# Side-chain preferences of a minibinder against UPF0250 protein FXF61_03770

The target is UPF0250 protein FXF61_03770, from Gammaproteobacteria.

Target sequence: MTEETVQQPPKIEFPCADYPIKIIGDNCDNFIEVILEVIQRHAPDLDPESVRRRDSSKGRYLSVQICIDAQSVEQLENINRDLRETGIVRMVL

Starting minibinder sequence: SPMTRREILRETRRTLRKIQDLPAQQRRALQAMARRTRRYLRAGKVADGQRQVEMMIEHAGIFIVDHREEMAIAAGIDPALVNQ

Modelled complex:
Amino acid sequence: MTEETVQQPPKIEFPCADYPIKIIGDNCDNFIEVILEVIQRHAPDLDPESVRRRDSSKGRYLSVQICIDAQSVEQLENINRDLRETGIVRMVL
Amino acid sequence: SPMTRREILRETRRTLRKIQDLPAQQRRALQAMARRTRRYLRAGKVADGQRQVEMMIEHAGIFIVDHREEMAIAAGIDPALVNQ
């Protein structure tokens, strides 16, 4: 009766070019460096020039969008997990 | 500066009104933050509720600016002009 999964996984076919990952987290000096290190572990052909950033209005948070050529749901789940384990990431979309 | 429970609820409602036109995924993420804020207040955790609503407000601001720029691009307007 109750749906067992409220999570909605991506409904895309892999490989998926230019898949956008948006990360919001603490605005610290090394935020982008940390995020790039995590994502490059799983997507080593990441283009660093694809990174787009936006500071929050009061500057407490930083939003970064990075595009990768996504290969699988497992890759995206591993990236999400490793991003959350950094301790400075608040949201992965 | 410290906020009262009433002020936290007011800011939560104000933010929820601002985000109605955002894409569904972003809107739902912010609504979850609003529910978490209210849960802290029901538990008497006013400081935690304040921290949560302040985070919600700043995240909402990012999404609103991104959305305005996306709409400007779709309309053929320079996106730098929509956030002045």
């Amino acid at each position: 009766m109750t749906e067992e999964t409220v999570q909605q996984p991506p409904k895309i076919e892999f490989p998926c070019a230019d898949y956008p990952i948006k990360i919001i987290g603490d605005n610290c000096d090394n935020f982008i460096e940390v995020i790039l290190e995590v994502i490059q572990r799983h997507a080593p052909d990441l283009d660093p020039e694809s990174v787009r950033r936006r500071d929050s209005s009061k500057g407490r948070y930083l939003s970064v969008q990075i595009c990768i050529d996504a290969q699988s749901v497992e890759q995206l789940e591993n990236i999400n997990r490793d991003l959350r384990e950094t301790g400075i990431v608040r949201m992965v979309l | 500066s410290p906020m009262t429970r009433r002020e936290i609820l007011r800011e939560t409602r104000r933010t929820l009104r601002k985000i109605q036109d955002l894409p569904a995924q972003q809107r739902r993420a912010l609504q979850a933050m609003a529910r978490r804020t209210r849960r802290y207040l029901r538990a008497g955790k006013v400081a935690d509720g304040q921290r949560q609503v302040e985070m919600m407000i700043e995240h909402a601001g990012i999404f609103i600016v991104d959305h305005r720029e996306e709409m400007a691009i779709a309309a053929g307007i320079d996106p730098a002009l929509v956030n002045q």

Every structure here is predicted, and every binding outcome is inferred from those structures rather than measured.

## Helix 2 and the polar contacts of helix 3

The first variant changes binder glutamine 25 to lysine, at a helix 2 position that rests against the target's Leu93. It ranks lower than the starting design, which remains the best design so far. No reliable complex is predicted, possibly because a charge is a poor neighbor for leucine.

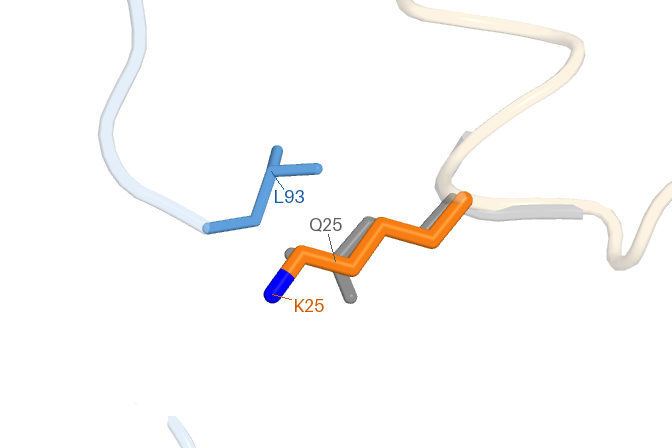
Glutamine 25 to lysine beside target Leu93, overlaid on the earlier pose, with the old side chain gray, the new one orange and target residues blue. These views use one predicted model apiece and draw its polar contacts as dashes; the text counts only contacts that most of the models share.

On binder helix 3, aspartate 66 to glutamate alters a residue that forms salt bridges with target Lys22 and Arg54 and also lies against that arginine. Predicted binding is reduced, and the binder's placement becomes uncertain. Since the charge is conserved, the extra methylene may carry the carboxylate out of register with its partners.

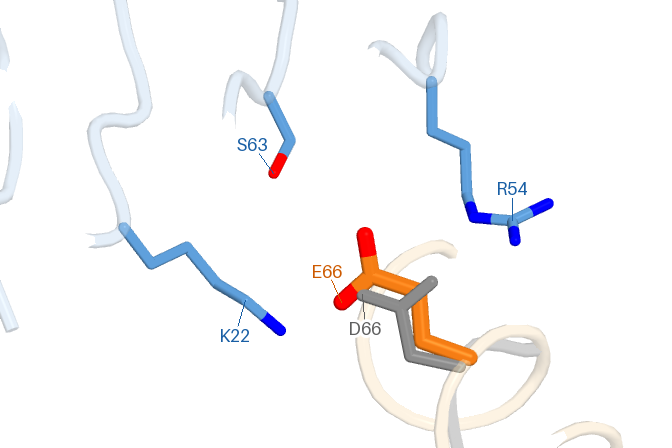
Aspartate 66 to glutamate, overlaid on the earlier pose, with target Lys22, Arg54 and Ser63.

Binder Glu58 hydrogen bonds to target Ser56 and the Arg60 backbone, forms a salt bridge with Arg60, and fits against Ser56, Lys58, Arg60 and Tyr61. Changing glutamate 58 to aspartate is computed to be unfavorable. No dependable pose emerges, and the shorter acid plausibly cannot reach its partners in this target loop.

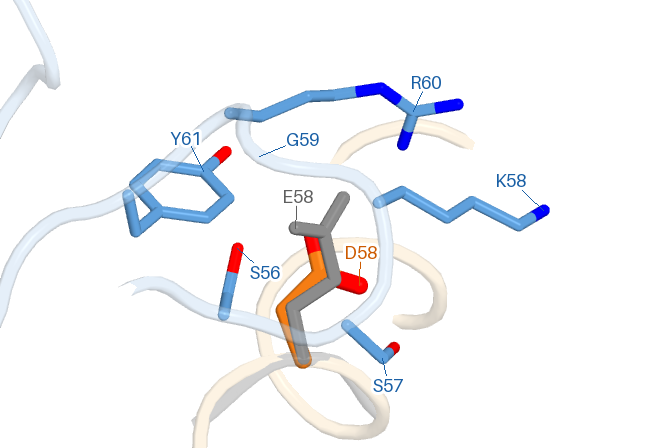
Glutamate 58 to aspartate, overlaid on the earlier pose, with target Ser56 through Tyr61.

Glutamate 58 to leucine offers the same target loop a hydrocarbon in place of the binder's acid. This variant comes out behind in the prediction, without a settled binding mode. Leucine can form neither side-chain hydrogen bonds nor a salt bridge, which probably accounts for the loss.

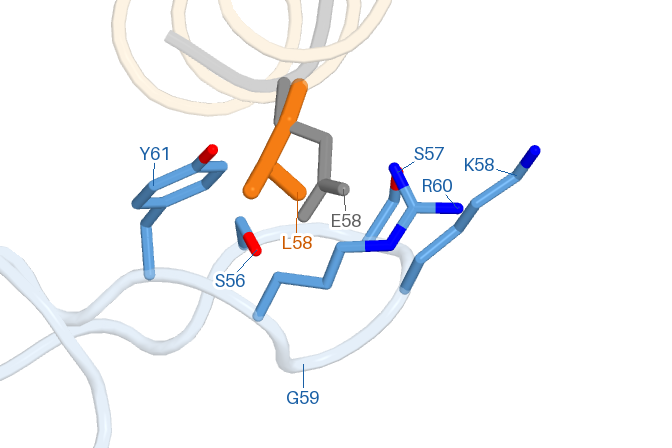
Glutamate 58 to leucine, overlaid on the earlier pose, with target Ser56 through Tyr61.

Farther along binder helix 3, glutamate 69 to aspartate shortens a side chain that pairs with target Arg54. The result is a predicted loss, with no trustworthy arrangement of the chains. The salt bridge may depend on glutamate's reach.

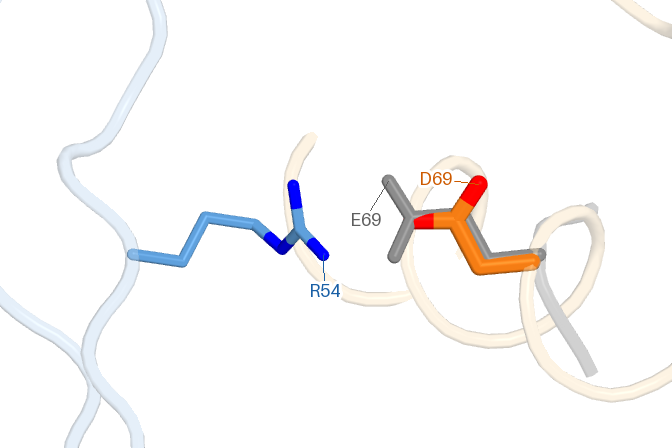
Glutamate 69 to aspartate, overlaid on the earlier pose, with target Arg54.

Glutamate 58 to tryptophan puts a large aromatic group where the binder hydrogen bonds to target Ser56 and Arg60. The variant ranks lower and cannot be placed with confidence. An indole ring presumably cannot replace the carboxylate's interactions, and it may crowd the loop.

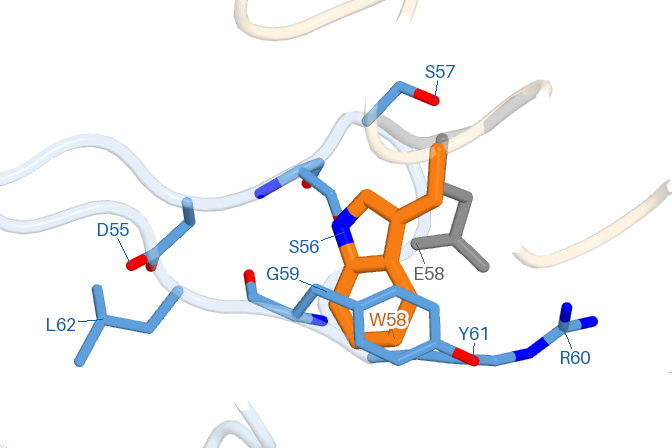
Glutamate 58 to tryptophan, overlaid on the earlier pose, with target residues including Ser56, Arg60 and Tyr61.

With glutamate 69 to leucine, one of the binder's acidic partners for target Arg54 becomes nonpolar. Predicted binding is reduced, and the geometry of the complex is left in doubt. Together with the aspartate result, this suggests that the position needs both charge and length.

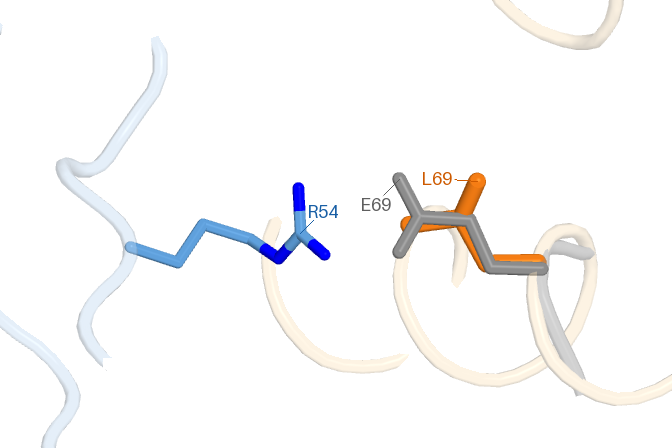
Glutamate 69 to leucine, overlaid on the earlier pose, with target Arg54.

## The middle of helix 3 against the target's strands and loop

Binder Ile62 lies against target Ser56 and Ser63. Changing isoleucine 62 to threonine is computed to be unfavorable and yields no convincing complex. Although a hydroxyl might seem suited to two serines, the smaller side chain probably fills the space less well.

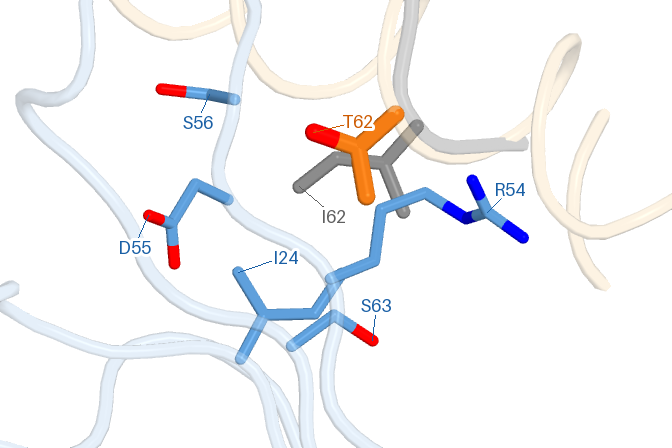
Isoleucine 62 to threonine, overlaid on the earlier pose, with target residues including Ile24, Ser56 and Ser63.

Glutamate 58 to lysine reverses the charge that the binder presents to target Arg60 and its loop. The variant comes out behind in the prediction, with its orientation unresolved. Loss of the acid's bonds is a likely cause, perhaps compounded by repulsion from target Lys58 and Arg60.

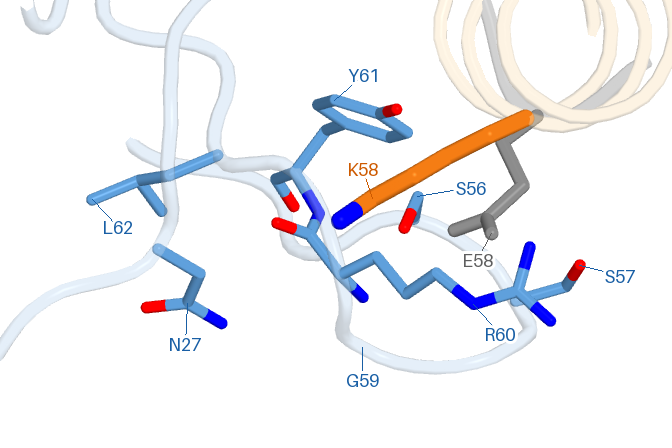
Glutamate 58 to lysine, overlaid on the earlier pose, with target residues including Ser56, Arg60 and Tyr61.

Phenylalanine 63 to tyrosine adds a hydroxyl to a binder ring that sits on target Lys22, Ile24, Met91 and Leu93. The edit brings a predicted loss, and no reliable contacts can be assigned. This largely nonpolar patch on the strands may have little room for a longer, more polar side chain.

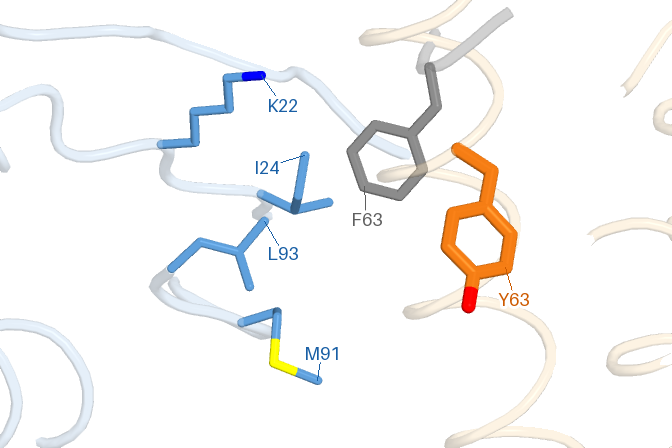
Phenylalanine 63 to tyrosine, with target Lys22, Ile24, Met91 and Leu93.

Isoleucine 62 to valine trims one carbon from the binder side chain that meets target Ser56 and Ser63. It ranks lower, and the pose is uncertain. Because valine is nonpolar yet similar in size to threonine, lost bulk is a more likely shared explanation than polarity.

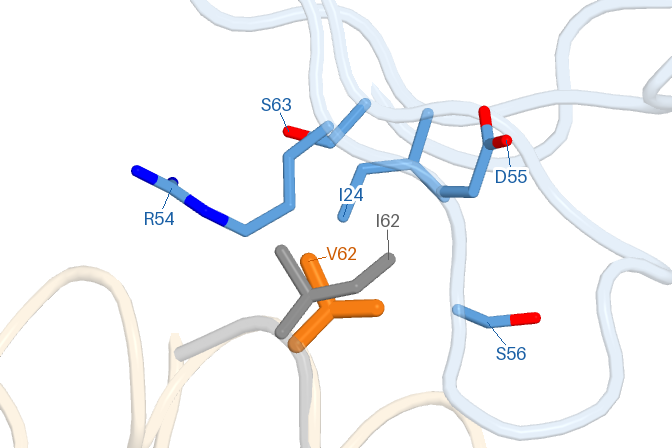
Isoleucine 62 to valine, with target residues including Ile24, Ser56 and Ser63.

Glutamate 58 to methionine replaces the binder's link to target Ser56 and Arg60 with a flexible, neutral chain of similar length. Predicted binding is reduced, with no well-defined complex. All five replacements at this position thus point to a need for a carboxylate held at glutamate's distance from the helix.

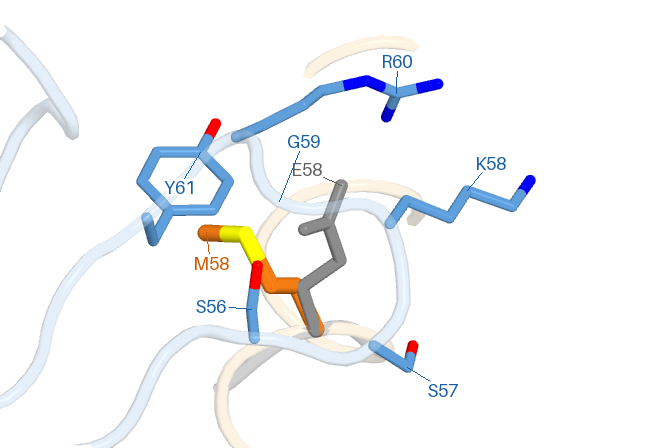
Glutamate 58 to methionine, overlaid on the earlier pose, with target Ser56 through Tyr61.

Phenylalanine 63 to leucine exchanges the binder ring on target Lys22, Ile24, Met91 and Leu93 for a smaller, branched side chain. The variant ranks far higher and becomes the best design so far, so Leu63 is carried forward. The leucine keeps all of those contacts except Met91. Elsewhere, binder Glu58 gains a hydrogen bond to the backbone of target Lys58, and binder Ile62 reaches target Ile24. A compact residue may let the helix seat more snugly, which would also fit the tyrosine result.

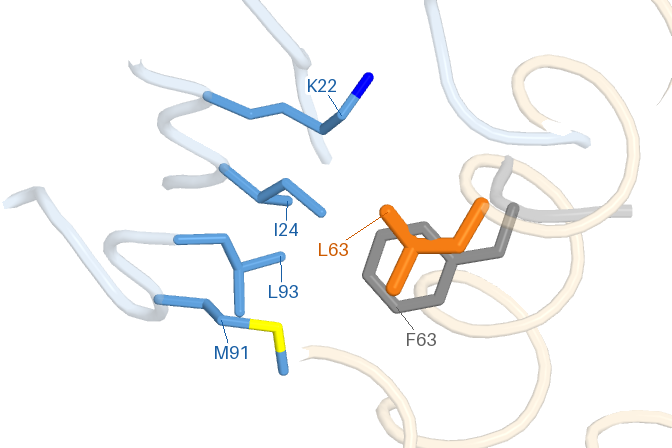
Phenylalanine 63 to leucine, with target Lys22, Ile24, Met91 and Leu93.

## Positions around the nonpolar patch

Aspartate 66 to glutamate is now made in the Leu63 binder, where the aspartate still bridges target Lys22 and Arg54. The predicted loss is large, and the binder no longer has a credible pose. A loss in both backgrounds strengthens the inference that this site suits the shorter acid.

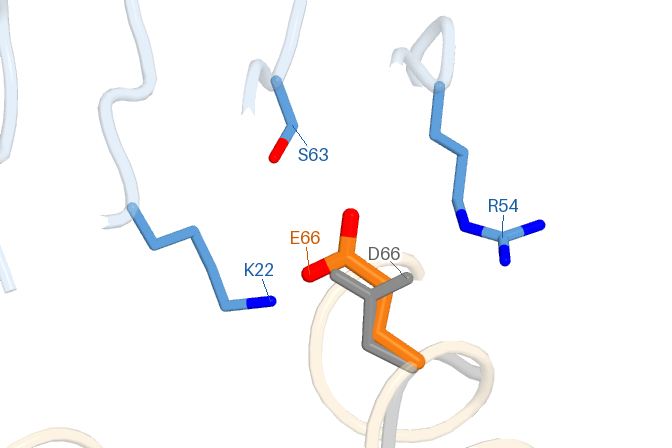
Aspartate 66 to glutamate, overlaid on the earlier pose, with target Lys22, Arg54 and Ser63.

Aspartate 21 to glycine changes a binder loop residue that makes no consistent contact with the target. This variant comes out far behind in the prediction. Glycine makes no lasting contact either, so the contacts do not explain the result, although added flexibility could unsettle the adjoining helix 2.

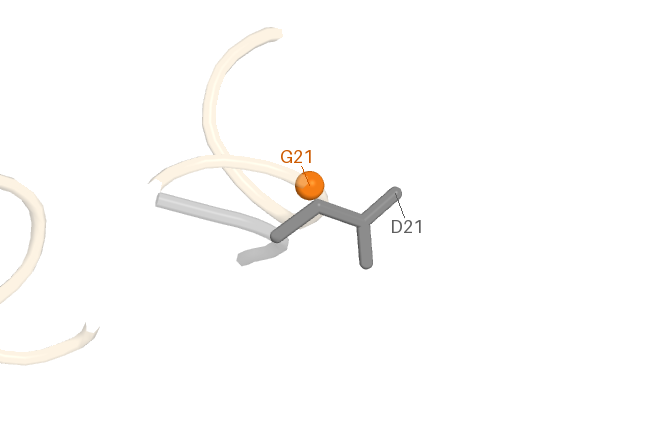
Aspartate 21 to glycine, with no target residue near enough to be drawn.

In binder helix 3, methionine 55 to phenylalanine enlarges a residue that leans on target Tyr61. The edit is computed to be strongly unfavorable. The ring keeps Tyr61 and adds target Arg90, but binder Gln26 loses target Leu93, binder Leu63 loses target Ile24, and binder Glu58 loses its hydrogen bond to the target's Lys58 backbone. The rigid ring appears to gain a local contact by shifting the rest of the interface.

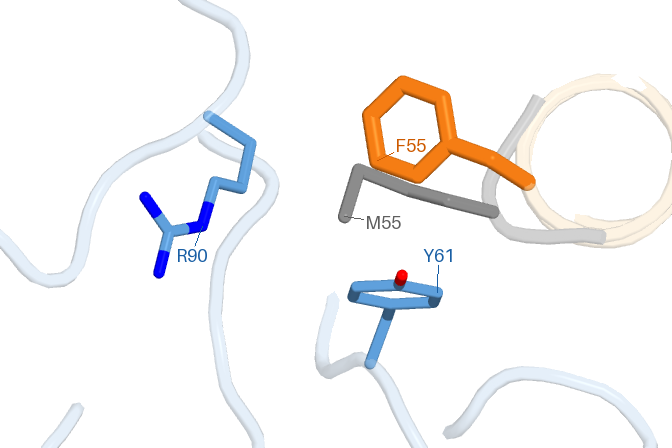
Methionine 55 to phenylalanine, with target Tyr61 and Arg90.

Glutamine 25 to isoleucine makes this helix 2 contact with target Leu93 hydrophobic. Predicted binding is greatly reduced. The isoleucine only grazes Leu93, suggesting that it lacks the necessary reach. As lysine also ranks lower, the position seems to suit a side chain that is both long and neutral.

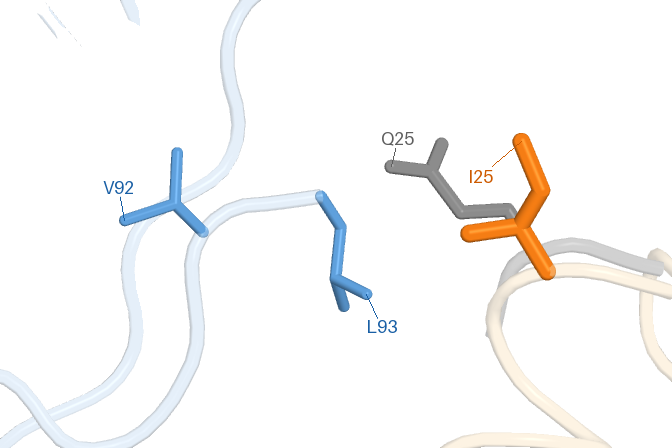
Glutamine 25 to isoleucine, with target Val92 and Leu93.

Histidine 59 to isoleucine replaces a polar ring on binder helix 3 that touches target Ile24, Tyr61, Arg90 and Met91. The variant comes out ahead in the prediction, and the edit is kept. Of those partners, Ile59 retains Ile24 and Met91. Meanwhile binder Met55 gains target Arg90, and binder Ile62 loses target Ile24. An aliphatic side chain probably matches these nonpolar neighbors better than an imidazole does, even though it touches less of the target.

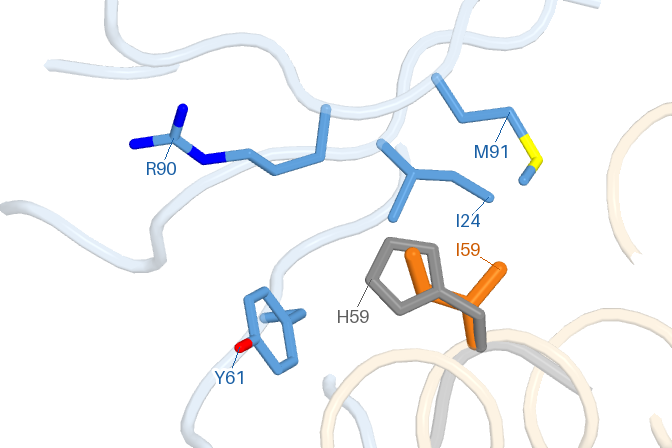
Histidine 59 to isoleucine, with target Ile24, Tyr61, Arg90 and Met91.

## The interface as a whole

The best design overall combines phenylalanine 63 to leucine with histidine 59 to isoleucine. It ranks far higher than the starting design, and its interface is predicted with confidence.

Final sequence: SPMTRREILRETRRTLRKIQDLPAQQRRALQAMARRTRRYLRAGKVADGQRQVEMMIEIAGILIVDHREEMAIAAGIDPALVNQ

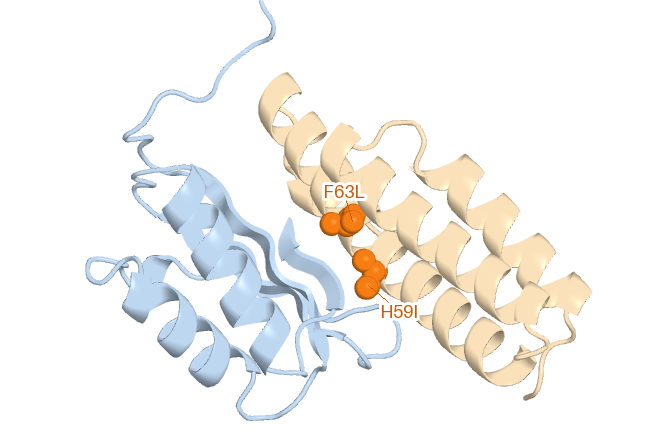
The final complex, with the target pale blue, the binder pale orange and the side chains that differ from the start as orange spheres.

Against this target, the predictions favor compact aliphatic side chains at binder positions 59 and 63, where isoleucine and leucine together cover target Ile24, Met91 and Leu93. Beside them, position 62 favors isoleucine over smaller residues, and position 55 favors flexible methionine over phenylalanine. Binder helix 2 borders the patch, with Gln25 and Gln26 on target Leu93 and with Ala29 and Met33 on target Met91. Of these four, only Gln25 is varied, and glutamine is preferred.

Around this center, the predictions favor acids of particular lengths: glutamate at binder position 58 for the target loop from Ser56 to Arg60, aspartate at 66 for target Lys22 and Arg54, and glutamate at 69 for target Arg54. Binder Glu54 also pairs with target Arg60, though its contribution is untested.

The edits to avoid, by prediction, are resizing the acids at 58, 66 or 69, removing the negative charge at 58 or 69, placing aromatic rings at 55 or 63, shrinking 62, and introducing glycine at loop position 21. Even conservative edits can reduce predicted binding, and the fit of a side chain appears to matter more than how many target residues it touches.